# Substitutions in an antibody Fv against a STAS/SEC14 domain-containing protein

The target was a STAS/SEC14 domain-containing protein from Cytophagales.

Target sequence: MMVSRPTRIYFENLVGSLLEHPDGYAIVQYNAGKRILTDLQAFLTHASQLLRTRSWNKILADQSAMAPFTEEESTWIKQYWLARSEQPIFGAIVLPEDVFARLSVNNLVSEAESAALTYRVFDNTIDAAAWLHTQS

Starting Fv, numbered sequentially along each chain: VH: EVQLVESGGGLVQPGGSLRLSCAASGFTFSDYLMNWVRQAPGKGLEWVGQIFRKSSGGTTHYAESVKGRFTISRDDSKNSLYLQMNSLKTEDTAVYYCARLPRLGRSTGMYWGQGTTVTVSS VL: DIVMTQTPLSLSVTPGQPASISCKSSQSLLLFGQFDLLNWVLQKPGQSPQRLIYEASNRDSGVPDRFSGSGSGTDFTLKISRVEAEDVGVYYCMQTLFLPTFGQGTKLEIK

This is the structural model for those sequences.
């Protein structure tokens, strides 16, 4: 019985990779570099579909390499990600290295007023995953 | 043991150029963004600029006082950080430090080299 | 740019007496409601700077417990409960919320 299931790629594009973790959470891993808005929309739409299909409510967002969110990107994320009609999402955020990216993420989550998102910030994926395990 | 060793300082005339180097050891250099900080004689510390990891795009940022004149680069294969200084002014006279500054606090710290002196004088 | 303002700019302290240094930032240094990204740094005469305090209140490894940091948001304080001769130097606050900036420095001398 001791066979663990591997992390699987659910979707990827130029924005990054969405992975299914066997412990029941999605990994949203961002690539470095500038994004096209429609690619980001597709990326996050697939993330929402993964959560719905699996009945999951946990995300590990690895933003360590991520470029700053633009105002257009931030507006779209708030309107659609936080407008989800399902249960609240637990988000473990691995901190961007880029201070401008950090600020864009901070502004996004604080402006959202987090009723639909419970989040915590980490500097590594191990602590982020551990925190997700303590959420119900 | 983390070590940062600056070199390349010296005397240069206004309008001249100088290139500083920083040799890093004791840590995985490619995993860290790096900074240059300077201190004019008898003055306080002034951040000069930074360069991100290559895996995060290698982006650079500069203090307004040096933007357009100074360029930061890195060579991860040589564990080295560089500062190219062009169009030097007398106000650029300072000790220049290579630094790994904290981003989010962990006990793994903040590290500085010994500094290298740049004098810009006629 | 985030402007860091220190007071006083110099202190002369009798050994064994307390010292207190104030640092004010032009905007809040609180990130994600979790971290005040304010550091205290000491530069002893003839030496490179060394960190004393990170995230406003955490002592760095090897820093004596007579050093303490407090404050949040825009107002921060470094206290030395009993100043010793080895504490002479220039103390800087430094923010790392954004592109790093330093306060002007506070020179501490023994009287």
């Amino acid at each position: 019985m001791m066979v663990s299931r591997p992390t699987r790629i659910y979707f990827e594009n130029l924005v990054g990779s969405l992975l299914e973790h066997p412990d029941g959470y999605a990994i949203v891993q961002y690539n470095a570099g500038k994004r096209i808005l429609t690619d980001l929309q597709a990326f996050l739409t697939h993330a929402s579909q993964l959560l719905r299909t699996r009945s999951w409510n946990k995300i590990l967002a690895d933003q360590s390499a991520m470029a700053p969110f633009t105002e257009e990107e931030s507006t779209w994320i708030k309107q659609y990600w936080l407008a989800r009609s399902e249960q609240p999402i637990f988000g473990a955020i691995v901190l961007p290295e880029d201070v401008f990216a950090r600020l864009s993420v901070n502004n996004l989550v604080s402006e959202a007023e987090s009723a639909a998102l419970t989040y915590r910030v980490f500097d590594n994926t191990i602590d982020a995953a551990a925190w997700l395990h303590t959420q119900s | 043991e983390v070590q940062l060793v600056e070199s390349g300082g010296g005397l240069v005339q206004p309008g001249g150029s100088l290139r500083l180097s920083c040799a890093a050891s004791g840590f995985t250099f490619s995993d860290y963004l790096m900074n240059w900080v300077r201190q004019a004689p008898g003055k306080g510390l002034e951040w000069v600029g930074q360069i991100f990891r290559k895996s995060s795009g290698g982006t650079t940022h500069y203090a307004e006082s040096v933007k357009g004149r100074f360029t930061i680069s890195r060579d991860d294969s040589k564990n080295s950080l560089y500062l190219q200084m062009n169009s030097l002014k007398t106000e650029d006279t300072a000790v220049y430090y290579c630094a790994r500054l904290p981003r989010l606090g962990r006990s793994t710290g903040m590290y500085w080299g010994q500094g290298t002196t740049v004098t810009v004088s006629s | 740019d985030i402007v860091m303002t220190q007071t006083p700019l110099s202190l002369s302290v009798t050994p064994g007496q307390p010292a207190s240094i104030s640092c004010k930032s032009s905007q809040s240094l609180l990130l994600f409601g979790q971290f005040d990204l304010l550091n205290w740094v000491l530069q002893k005469p003839g030496q490179s700077p060394q960190r004393l305090i990170y995230e406003a209140s955490n002592r760095d490894s090897g820093v004596p417990d007579r050093f303490s940091g407090s404050g949040s948001g825009t107002d921060f304080t470094l206290k030395i409960s009993r100043v010793e001769a080895e504490d002479v130097g220039v103390y800087y606050c430094m923010q790392t919320l954004f592109l790093p900036t330093f306060g002007q420095g506070t020179k501490l001398e023994i009287k």

All structures and binding changes described here came from computational predictions, and none was measured.

## Trial 1: heavy-chain R53K+S56G

The CDR-H2 substitutions R53K+S56G left predicted binding about the same, and the parent sequence was retained. Lysine kept arginine's positive charge, along with its salt bridge and backbone hydrogen bond to target E97. Glycine gave up serine's hydrogen bond to E97 and only grazed target A32 and A65, which suggested that this bond was dispensable.

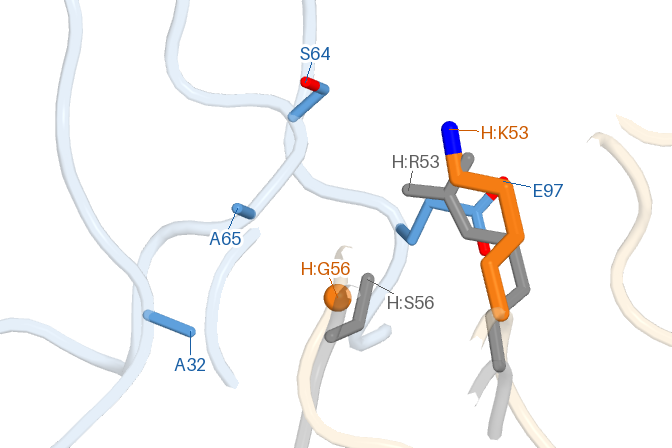
Heavy-chain R53K+S56G beside target A32, S64, A65 and E97, with old side chains in gray, new ones in orange and target residues in blue. Each close-up shows one of several predicted models, with close polar atoms joined by dashes; the text goes by what most predictions agree on, which may be fewer bonds.

## Trial 2: light-chain L31W

With L31W in CDR-L1, predicted binding was much weaker, so leucine stayed. It had rested against N106 on a target helix, whereas the tryptophan variant could not be placed reliably. The large indole ring may have lacked room, but there were no dependable contacts to confirm this.

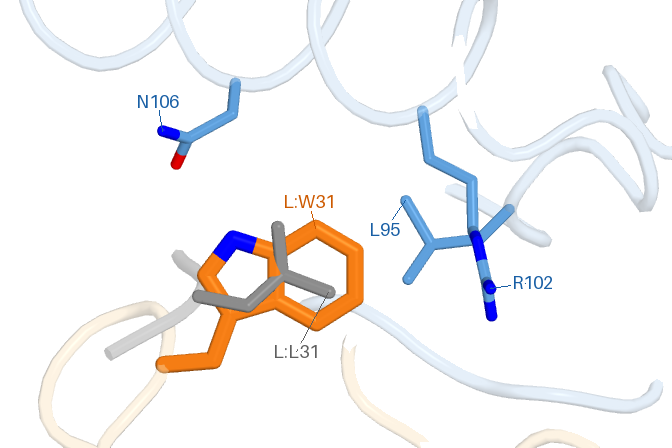
Light-chain L31W with target L95, R102 and N106.

## Trial 3: light-chain F98P

F98P in CDR-L3 weakened predicted binding and was dropped. Phenylalanine had covered target V99 and L103, both hydrophobic helix residues. The proline variant's placement was uncertain, so lost nonpolar contact and a distorted loop backbone both remained possible explanations.

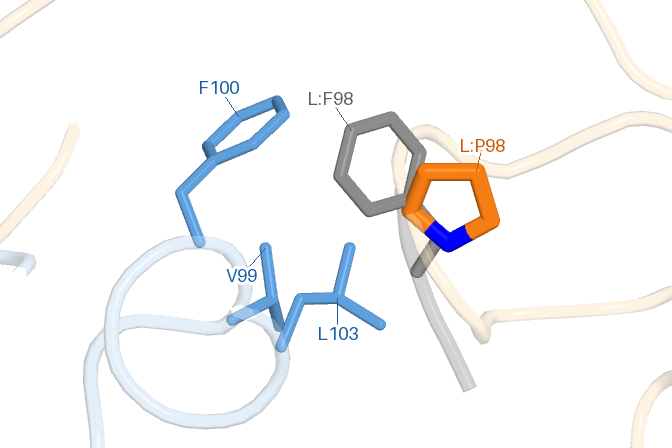
Light-chain F98P with target V99, F100 and L103.

## Trial 4: light-chain L97F

Predicted binding became much stronger with L97F in CDR-L3, and this variant became the parent sequence. Leucine had only brushed target V99, while phenylalanine settled against target L103. The larger ring probably reached hydrophobic surface that leucine had left unused. Elsewhere, light-chain Q34 gained contact with target V121, and heavy-chain R106 lost its salt bridge to target D127.

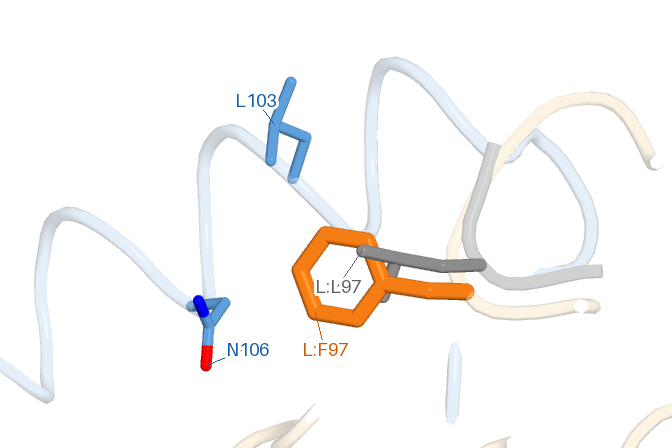
Light-chain L97F with target L103 and N106.

## Trial 5: light-chain L31F

The CDR-L1 substitution L31F gave weaker predicted binding and was not kept. Phenylalanine preserved leucine's contact with target N106 and also reached target L95. Heavy-chain L104 gained contact with target V121 and a backbone hydrogen bond to target D123, but light-chain Q34 lost both its packing and its hydrogen bond with V121.

Added contacts therefore did not guarantee a gain. Taken with L31W, the result suggested that an aromatic ring here was too bulky to leave the surrounding fit intact.

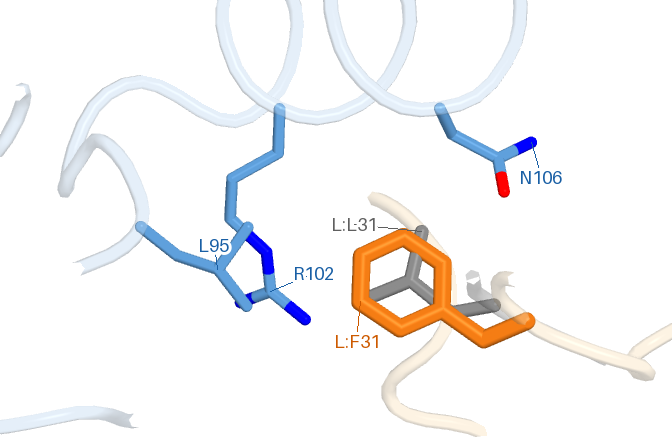
Light-chain L31F with target L95, R102 and N106.

## Trial 6: heavy-chain F52R+R103L

Together, F52R in CDR-H2 and R103L in CDR-H3 strengthened predicted binding, and both entered the parent sequence. Heavy-chain F52 had touched target D98; arginine lay against both E97 and D98 in that acidic loop and formed a salt bridge with D98.

Heavy-chain R103 had contacted target E97, but its positive charge sat near that of target R102. Leucine removed this likely repulsion and nestled against target L95 and R102. Either substitution could have helped, and this trial alone could not separate them.

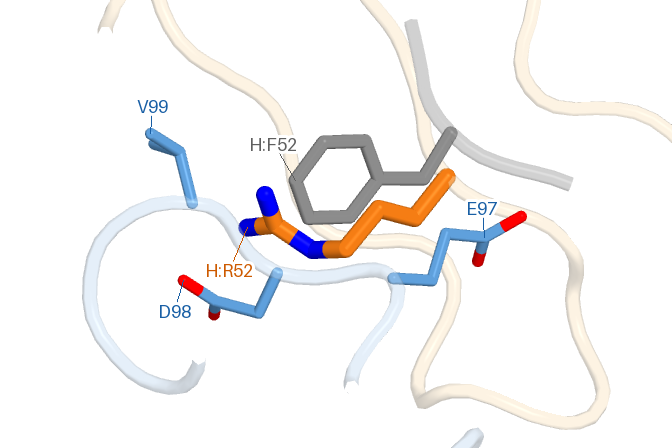
Heavy-chain F52R with target E97, D98 and V99.

## Trial 7: heavy-chain L103R

Restoring arginine through L103R made predicted binding weaker, so the parent sequence kept leucine. Arginine traded the contacts with target L95 and R102 for contact with target E97. Light-chain T96 gained a backbone hydrogen bond to target R102, while light-chain F98 lost its hold on target L103.

Because heavy-chain R52 stayed in place, this trial isolated a benefit of heavy-chain L103. An uncharged side chain apparently suited the surface around target L95 and R102.

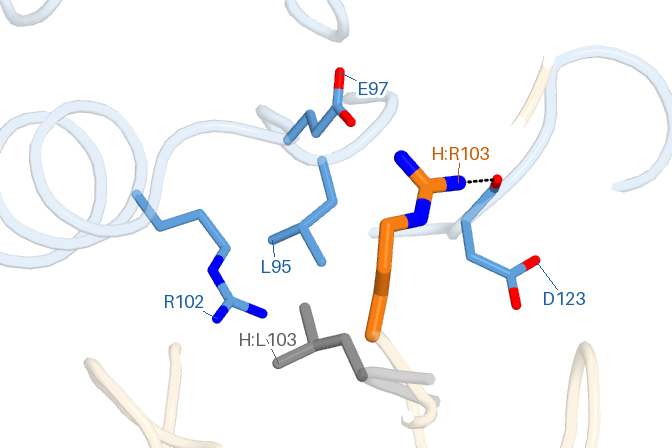
Heavy-chain L103R with target L95, E97, R102 and D123.

## Trial 8: heavy-chain R52L

R52L in CDR-H2 produced stronger predicted binding and was carried forward. Leucine touched target E97 and D98 as arginine had, but without the salt bridge to D98. The contacts did not explain the gain. One possibility was that the salt bridge had offered little, since pairing charges means shedding water and restraining a flexible side chain.

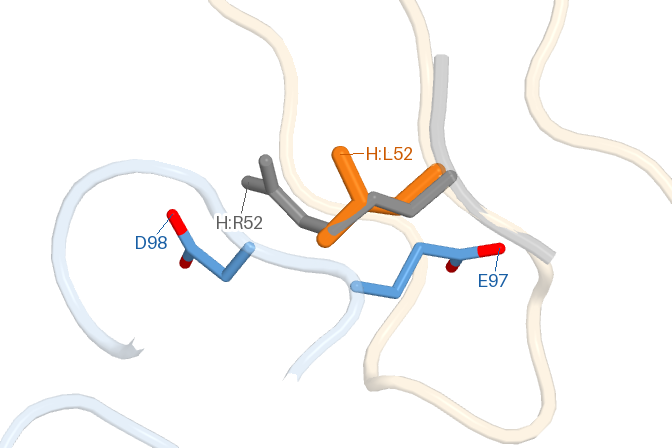
Heavy-chain R52L with target E97 and D98.

## Trial 9: heavy-chain L103R+L104P

Predicted binding was essentially unchanged by L103R+L104P in CDR-H3, and both leucines stayed. Heavy-chain L103 had lain against target L95 and R102, and heavy-chain L104 against target L95 and D123. In the variant, arginine scarcely reached R102, while proline took over the contacts with L95 and R102. Light-chain F97 and F98 both lost contact with target L103.

Since L103R alone had weakened predicted binding in an earlier parent sequence, proline may have compensated by covering the vacated patch. It was never tried alone, so this remained an inference.

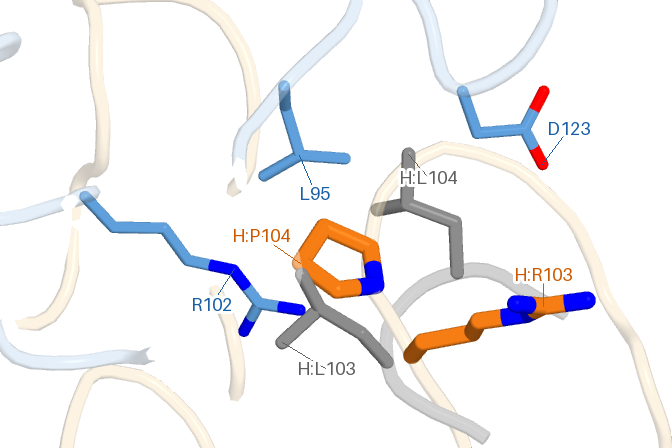
Heavy-chain L103R+L104P with target L95, R102 and D123.

## Trial 10: heavy-chain S56K

S56K in CDR-H2 made no appreciable difference to predicted binding and was not adopted. Serine had hydrogen-bonded to target E97. Lysine bonded to target S64 instead and stretched across S64, A65 and E97. As in the first trial, the serine's hydrogen bond appeared replaceable.

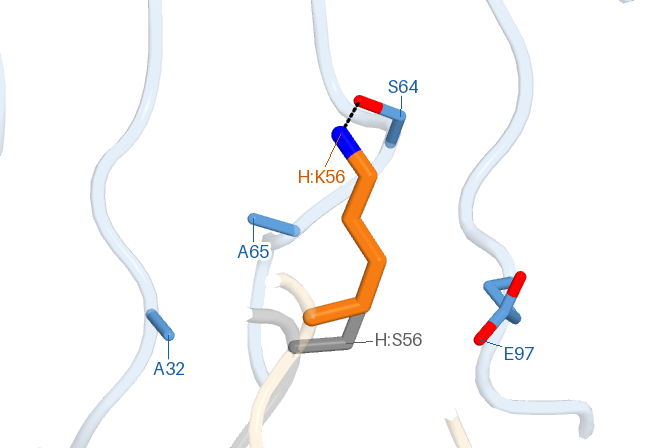
Heavy-chain S56K with target A32, S64, A65 and E97.

## Trial 11: heavy-chain R53D + light-chain F32R

Combining heavy-chain R53D with light-chain F32R made predicted binding much weaker, and neither was kept. In CDR-H2, aspartate replaced the salt bridge to target E97 with a nearby like charge. Heavy-chain L33 also lost its contact with E97, and heavy-chain S56 its hydrogen bond.

In CDR-L1, F32 had fitted against target V105, N106, V109 and V121, with a backbone hydrogen bond to N106. Arginine touched target V109, Y119 and V121 but lost V105 and N106. Repulsion at the acidic loop and a charge on a valine-rich surface were both plausible costs, and their shares could not be separated.

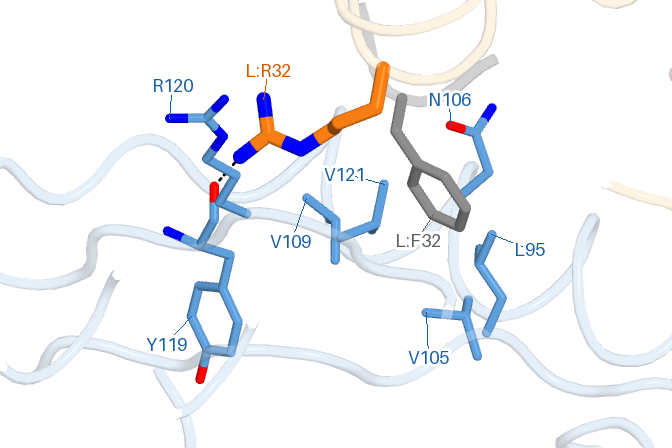
Light-chain F32R with target residues including V105, N106, V109, Y119 and V121.

## Trial 12: heavy-chain R53Y

With R53Y in CDR-H2, predicted binding held steady, and the parent sequence stood. Tyrosine kept the packing and backbone hydrogen bond with target E97 but could not form the salt bridge. Heavy-chain S56 lost its hydrogen bond to E97, while heavy-chain K54 gained one to target S64 and touched S64 and A65. These new contacts may have offset the losses, or the losses may have mattered little.

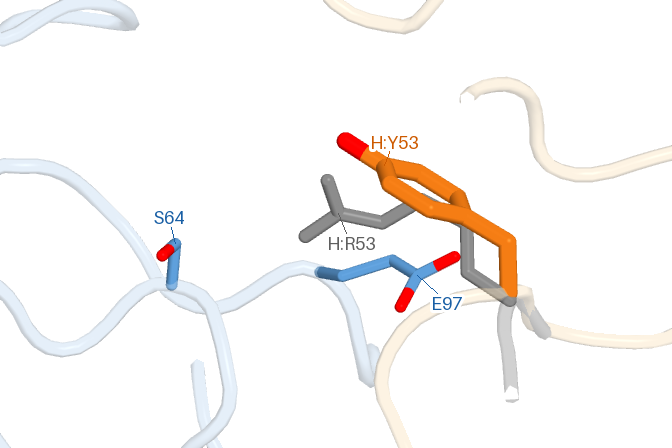
Heavy-chain R53Y with target S64 and E97.

## Trial 13: heavy-chain R53Q

R53Q left predicted binding at about the same level, and arginine was retained. Glutamine still touched target E97, without the salt bridge or backbone hydrogen bond. The heavy-chain L33 contact and S56 hydrogen bond to E97 disappeared too. Tolerance of all these losses suggested that the polar network around E97 contributed less than its appearance implied.

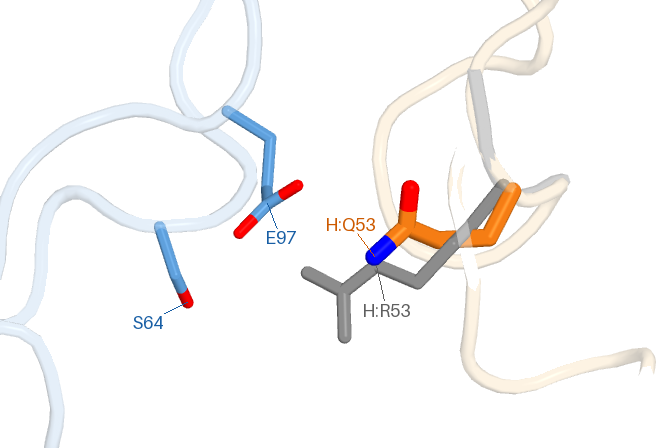
Heavy-chain R53Q with target S64 and E97.

## Trial 14: heavy-chain S56D + light-chain F32S

Heavy-chain S56D paired with light-chain F32S gave much weaker predicted binding, leaving the parent sequence in place. In CDR-H2, aspartate touched target A65 and put a negative charge near target E97, where serine had made a hydrogen bond. In CDR-L1, the new serine kept the backbone hydrogen bond to target N106, added a further bond to it and still touched target V121, but no longer covered target V105 and V109.

As in trial 11, the variant both removed the aromatic ring and placed an acid beside E97, so neither substitution could be blamed alone.

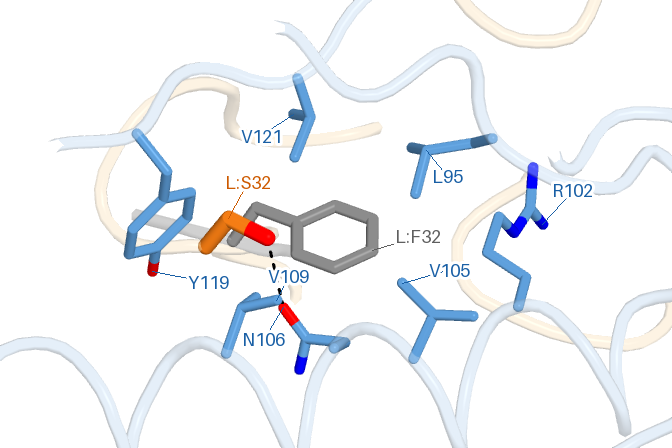
Light-chain F32S with target residues including V105, N106, V109 and V121.

## The final design: heavy-chain F52L+R103L and light-chain L97F

The best design was the variant from trial 8. Its predicted binding was much stronger than that of the starting Fv, and its interface was modelled with confidence.

Final sequence: VH: EVQLVESGGGLVQPGGSLRLSCAASGFTFSDYLMNWVRQAPGKGLEWVGQILRKSSGGTTHYAESVKGRFTISRDDSKNSLYLQMNSLKTEDTAVYYCARLPLLGRSTGMYWGQGTTVTVSS VL: DIVMTQTPLSLSVTPGQPASISCKSSQSLLLFGQFDLLNWVLQKPGQSPQRLIYEASNRDSGVPDRFSGSGSGTDFTLKISRVEAEDVGVYYCMQTFFLPTFGQGTKLEIK

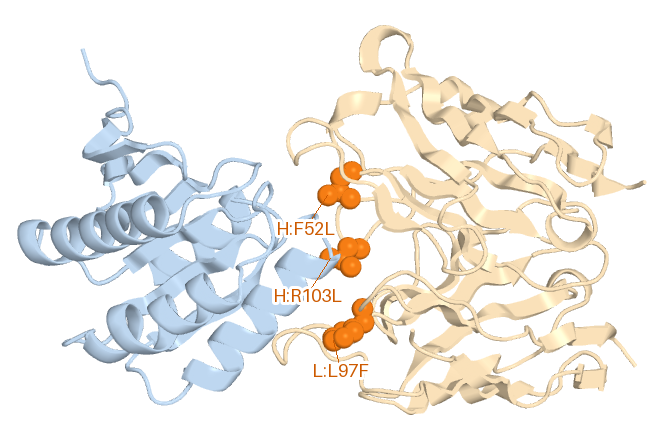
The whole final complex, with the target in pale blue, the binder in pale orange and the side chains of heavy-chain F52L+R103L and light-chain L97F as orange spheres.

## What the predictions favored against this target

The predictions favored well-fitted hydrophobic side chains over the target's helical surface. These included phenylalanines at light-chain 97 and 98, against target L103 and F100, and leucine at heavy-chain 103, against target L95 and R102. Light-chain F32 probably anchored the valine-rich patch of target V105, V109 and V121, although it was only changed in pairs. Beside target N106, leucine at light-chain 31 was preferred to either aromatic residue tried.

At the target's acidic E97 and D98, positive charge was not required. Leucine outperformed arginine at heavy-chain 52, and heavy-chain 53 and 56 accepted both neutral and basic residues.

The predictions argued against bulky rings at light-chain 31, proline at light-chain 98 and a lone change to arginine at heavy-chain 103. With less certainty about the individual causes, they also disfavored acidic residues beside target E97 and small polar or charged replacements for light-chain F32.